Q: What is the target, and where does the binder sit?

A: It is a heterokaryon incompatibility protein from Aspergillus subgenus Circumdati, possibly a single domain. The binder, a nanobody, lies across several strands and nearby loops. All structures and effects on binding here are computed rather than measured.

Q: The target sequence is: MDLPRYRYEPLSEPSDIRVIELGTNKERIEAYISHVSISNSSFQALSYTWGNQEQANEAIILDEHGSSIGSIPLTKNLSDALGNLRDARELKSKVLWIDQICINQLDEKEKSHQAAMMKDIYSCAKQVITYLGPVVVPKEKR

The starting nanobody, numbered sequentially rather than by an antibody scheme, is: DVQLQASGGGSVQAGGSLRLSCVASQNPLEDFVVGWYRQVPGSQRERVALIHYDAKLYAGSVEGRFTISRDNAKNSIYLQMNNLKPEDSAVYYCRARDDNIYWGQGTQVTVSS

Predicted structure:
């Protein structure tokens, strides 16, 4: 039915970030959000090449018991990327940092702080996954 | 159906160490997201640490003090807790997740000043 927008809990420490764990539901994008230390946690950062994108879908945020507790709107390109990553067998762990989701876009103070940290976030990530859009298909590796 | 058994809690003075264990019966945990949560009375369960394959996550409150690890041969997940503080006192639960969520029974950790 009408699931409200996800209400972010404040980050507790200046070096904390949020990461998501993608769920396994293949019919919708589901995710768990965690507050973690940037320096001691292993996560992957998602990087996009962006054009104009309108919102086309949403991520359903689950609590630790698996109950839906809110939604976060997604652009079409991000929704497609998350679906592909959820289903990718080459990527075993689906723990991601994604600015659209992991930063509370409605909190200007948090946005400014997290923006100042982005170089550190990408540097601390285990790897950066670059999603080039809907035509990313390996041509000659078959 | 996954059944989880958590153990290793106890009482310790501040600065001490404890090691929690979570053992699954019936199903291998190898592909599950497994983690430790803690709860004080009147609060929601707090995520402390998670492990999924090579990925490990830690709450900022335990940074550098707690280490999660996995032994697939023993179907076990461990939480090594060092330099314990009184605020670490809580009931600790392990959780395993695939498409479903399974909780172990709690194990009490009490850290005195």
């Amino acid at each position: 039915m009408d699931l409200p927008r996800y209400r972010y809990e404040p980050l507790s420490e200046p070096s904390d970030i949020r990461v998501i764990e993608l769920g396994t539901n293949k019919e919708r994008i589901e995710a768990y959000i965690s507050h973690v230390s940037i320096s001691n946690s292993s996560f992957q950062a998602l990087s996009y090449t962006w054009g104009n994108q309108e919102q086309a879908n949403e991520a359903i945020i689950l609590d630790e018991h698996g109950s839906s507790i809110g939604s976060i709107p997604l652009t079409k390109n991000l929704s497609d990327a998350l679906g592909n990553l959820r289903d990718a067998r080459e990527l075993k762990s689906k723990v991601l940092w994604i600015d659209q989701i992991c930063i509370n876009q409605l909190d200007e103070k948090e946005k400014s702080h997290q923006a100042a940290m982005m170089k550190d976030i990408y540097s601390c990530a285990k790897q950066v996954i670059t999603y080039l859009g809907p035509v990313v298909v390996p041509k000659e590796k078959r | 159906d996954v059944q989880l058994q958590a153990s290793g809690g106890g009482s310790v003075q501040a600065g001490g160490s404890l090691r929690l264990s979570c053992v699954a019966s019936q199903n291998p945990l190898e592909d599950f997201v497994v983690g430790w949560y803690r709860q004080v009375p009147g609060s929601q369960r707090e995520r402390v640490a998670l492990i999924h394959y090579d990925a490990k996550l830690y709450a900022g409150s335990v940074e550098g003090r707690f280490t999660i690890s996995r032994d697939n041969a023993k179907n076990s997940i461990y939480l090594q807790m060092n330099n314990l503080k009184p605020e670490d006192s809580a009931v600790y639960y392990c959780r395993a997740r695939d498409d479903n969520i399974y909780w172990g029974q709690g194990t009490q950790v009490t850290v005195s000043s």

What does L50Y do in the binder's CDR2?

A: It is expected to hurt badly. Leu50 only grazes target Glu21 and Ser34, yet tyrosine leaves no reliable binding pose, perhaps because its rigid ring lacks room. The starting design remains the parent, the best design so far, from which each mutant is made.

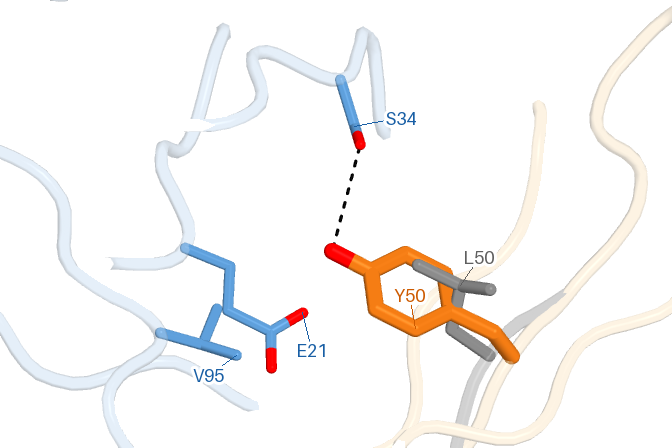
L50Y near target Glu21, Ser34 and Val95, with the old side chain gray, the new one orange and target residues blue. Here and below, any dashes link polar atoms that lie close in one sampled model; the text follows the consensus of the predictions, so the two can differ.

Q: What about A55F with K56I, also in CDR2?

A: The pair is expected to help, and this mutant becomes the parent. Ala55 scarcely reaches the target, whereas phenylalanine nestles against its Ser42, Phe43, Gln44, Ser93, Val95 and Lys126. Ile56 keeps lysine's backbone hydrogen bonding to target Ser42. Filling space with a hydrophobic group plausibly contributes, but this mutant cannot separate the two mutations.

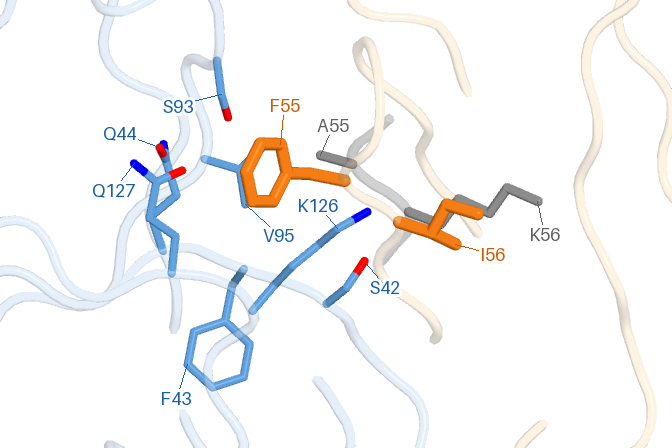
A55F and K56I with target Ser42, Phe43, Gln44, Ser93, Val95 and Lys126.

Q: And L50Y on this parent?

A: Again it is expected to hurt greatly. Leu50 now rests against target Glu21, but the tyrosine mutant cannot be placed with confidence, so leucine stays.

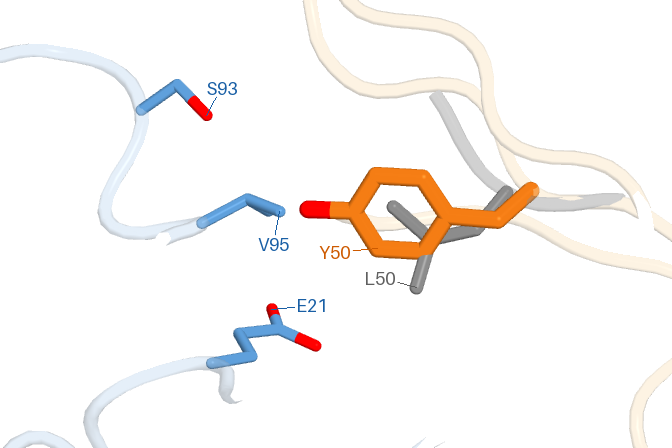
L50Y beside target Glu21, Ser93 and Val95.

Q: How do L57I in CDR2 and I101L in CDR3 fare together?

A: They are expected to hurt considerably, and neither is kept. Position 57 retains target Val19 and Val36 but trades hydrophobic Val95 for polar Ser41. Position 101 keeps target His65 but loses Tyr32, while binder Trp103 lets go of His65. Only branching changes, suggesting that shape matters at one or both positions.

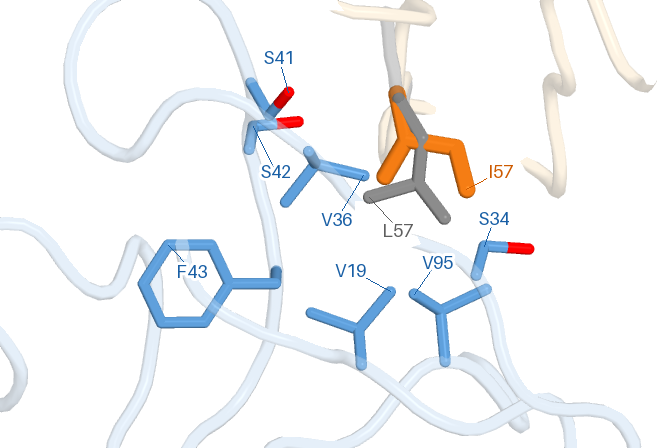
L57I among target Val19, Val36, Ser41 and Val95.

Q: What happens with Y53S and D54E in CDR2?

A: This combination is expected to hurt severely and is dropped. Tyr53 leans on target Lys92 and Ser93, while the small serine merely brushes Ser93. Glu54 preserves a backbone hydrogen bond to target Lys126 and adds packing there. Losing the ring is a plausible cause, though it is not isolated.

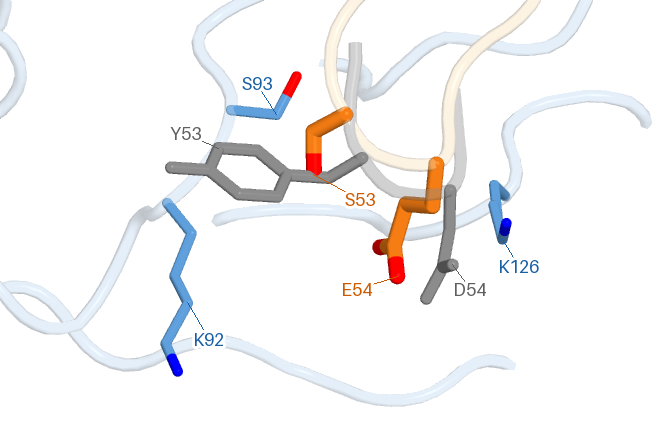
Y53S and D54E beside target Lys92, Ser93 and Lys126.

Q: And the neighbouring mutation H52E?

A: Glutamate is expected to hurt a great deal, so histidine stays. His52 lies against target Ser93. Glu52 adds hydrogen bonds to target Ser93 and the Lys94 backbone, but brings its negative charge near target Glu21. Repulsion probably outweighs the added contacts.

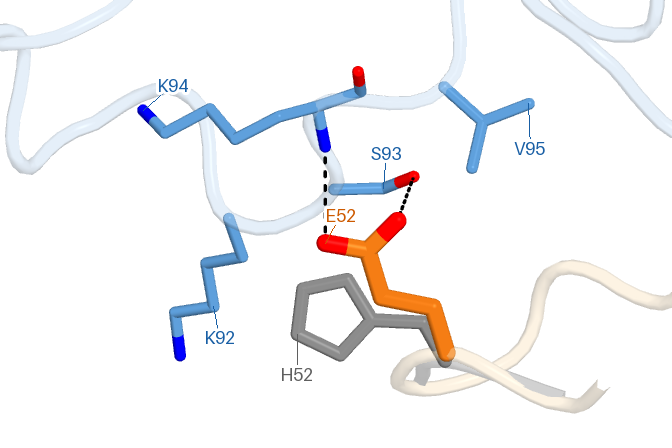
H52E with target Lys92, Ser93, Lys94 and Val95.

Q: What does F55M do?

A: It is expected to help and is carried forward. Methionine meets the same target residues as phenylalanine, so the contacts offer no clear explanation, though a flexible chain may fit more comfortably. Elsewhere, binder Arg45 gains contact with target His65, and binder Asp54 swaps a backbone hydrogen bond for packing at target Lys126.

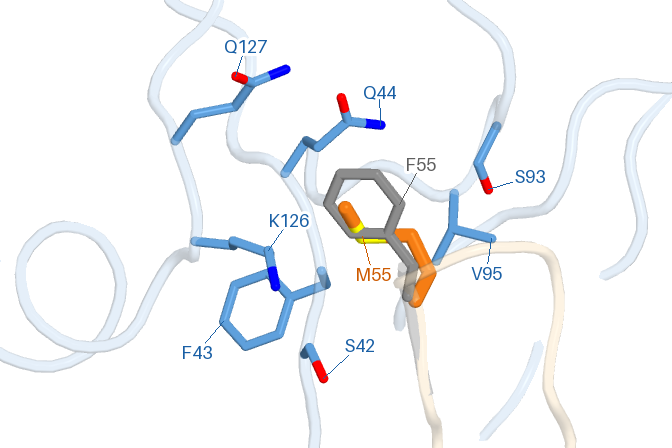
F55M among target Ser42, Phe43, Gln44, Ser93, Val95 and Lys126.

Q: How about Y58R, further along CDR2?

A: Arginine is expected to hurt badly, leaving the parent unchanged. Tyr58 pairs its backbone with that of target Ser37 and rests on target Asn40. Arginine adds hydrogen bonds to Asn40 but loses the Ser37 pairing, which may help hold CDR2 against that strand.

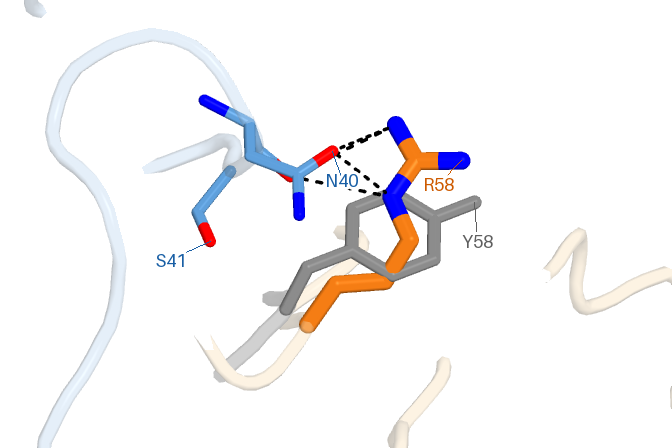
Y58R beside target Asn40 and Ser41.

Q: What if H52D is combined with I101Y?

A: Together they are expected to hurt greatly, and both are discarded. Ile101 touches target His65, while tyrosine also reaches Glu64 and Gly66 and hydrogen-bonds to Tyr32. Asp52 keeps histidine's contact with target Ser93 but puts an acid near target Glu21. Repulsion is again a suspect, although Tyr101's own effect is unknown.

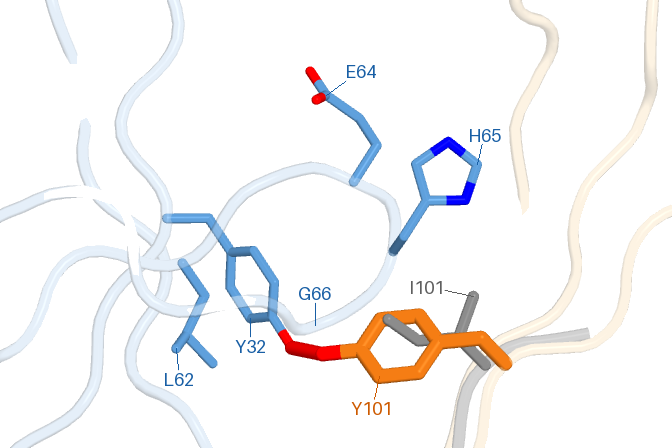
I101Y with target Tyr32, Glu64, His65 and Gly66.

Q: And H52E alone, now that the parent has Met55?

A: It is still expected to hurt severely and is not kept. Histidine's hydrogen bond to target Ser93 disappears, and the binder shifts, bringing Glu52 to the target stretch from Ala88 to Leu91. Binder Arg45, Arg47 and Asp54 all lose packing. The shift may reflect the acid avoiding target Glu21.

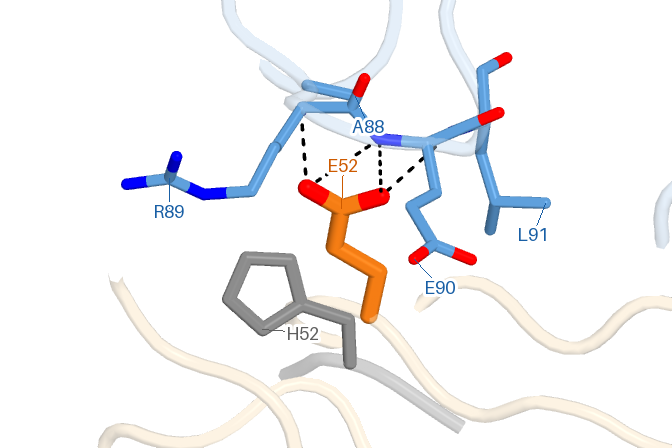
H52E near target Ala88, Arg89, Glu90 and Leu91, with the old binder laid onto the new pose.

Q: What does the reversal I56K do?

A: Restoring lysine is expected to hurt, so Ile56 remains. Both residues pair with the backbone of target Ser42, although binder Arg45 loses target His65 in the mutant. This isolates a predicted benefit for isoleucine in this parent, perhaps because its branched side chain favors an extended backbone.

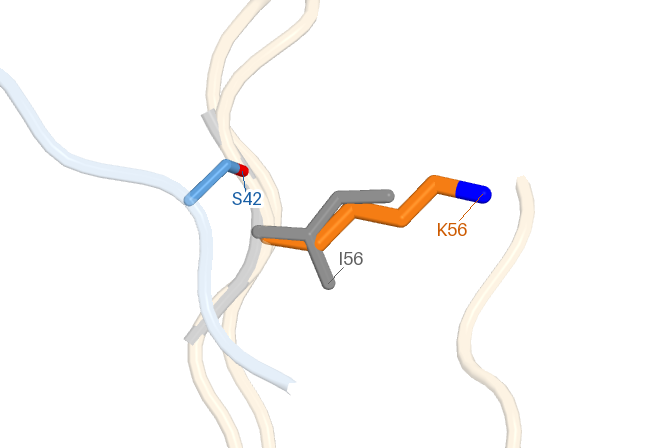
I56K beside target Ser42.

Q: What about V33K in CDR1?

A: That mutation is expected to hurt heavily, and valine stays. Val33 only skims target Glu21. Lysine could in principle form a salt bridge there, but no dependable pose emerges, possibly because the longer chain crowds the interface.

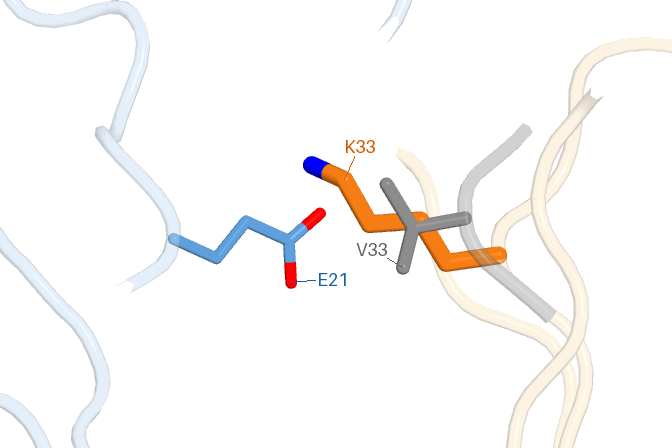
V33K beside target Glu21.

Q: And R95H in CDR3?

A: Histidine is expected to hurt, so the parent keeps arginine. Arg95 hydrogen-bonds to the backbone of target Glu64. Histidine makes only glancing contact there and is probably too short to supply that bond.

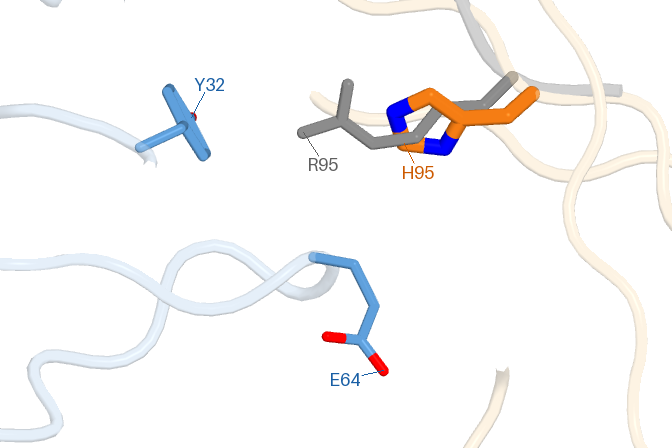
R95H near target Tyr32 and Glu64.

Q: How does Y58S fare?

A: It is expected to hurt considerably and is set aside. Serine keeps the backbone bonds to target Ser37 and Ser41 but loses the packing against Asn40, while binder His52 loses target Ser93. Taken with Y58R, this suggests tyrosine's value lies in providing packing and backbone pairing together.

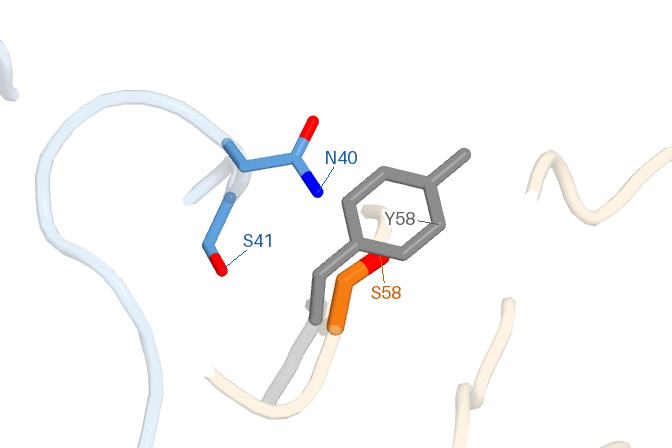
Y58S beside target Asn40 and Ser41.

Q: What about L50M?

A: Methionine is expected to help, and this mutant becomes the parent. Leu50 presses against target Glu21, whereas Met50 only brushes Glu21 and Val95. Binder Asp54 gains a backbone hydrogen bond to target Ser42, while binder Arg47 and Tyr53 lose some packing. These contacts do not readily explain the gain, though a flexible chain may suit a tight space.

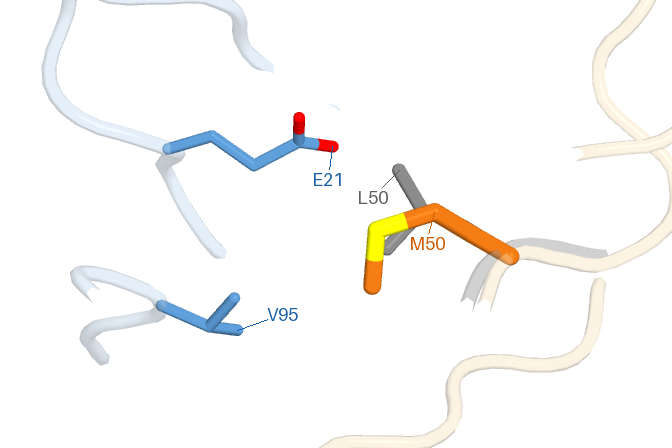
L50M near target Glu21 and Val95.

Q: Which design is best overall?

A: The one carrying L50M, A55M and K56I, which together are expected to help greatly relative to the start and give a confidently predicted interface. Its sequence is: DVQLQASGGGSVQAGGSLRLSCVASQNPLEDFVVGWYRQVPGSQRERVAMIHYDMILYAGSVEGRFTISRDNAKNSIYLQMNNLKPEDSAVYYCRARDDNIYWGQGTQVTVSS

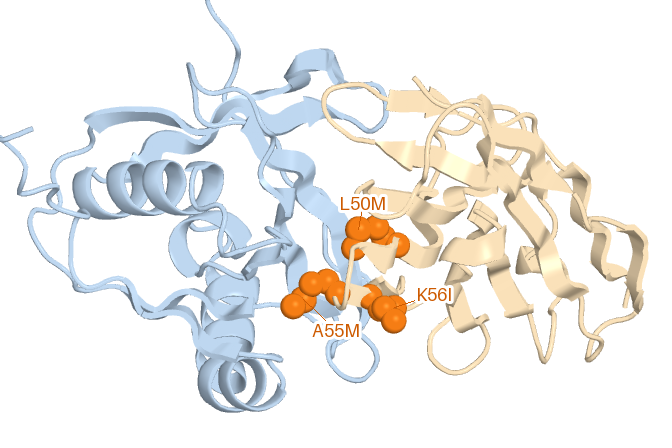
The whole final complex, with the target pale blue, the binder pale orange and the side chains changed by L50M, A55M and K56I as orange spheres.

Q: What does this target want from a binder?

A: The predictions favor a CDR2 that combines backbone pairing with well-fitted hydrophobic side chains. Binder Ile56 and Tyr58 pair with target Ser42 and Ser37, Leu57 covers target Val19, Val36 and Val95, and flexible methionines suit positions 50 and 55. Binder His52 and Tyr53 meet the target loop at Ser93 and Lys92, while acidic Asp54 forms a salt bridge with target Lys126.

Beyond CDR2, the favored design keeps long, basic Arg95 reaching the target Glu64 backbone, Arg47 and Arg97 countering target Glu21, and Ile101 and Trp103 against target His65. The predictions disfavor an acid at binder position 52, tyrosine at 50, lysine at 33 or 56, histidine at 95, and arginine or serine at 58, as well as the pairs L57I with I101L and Y53S with D54E.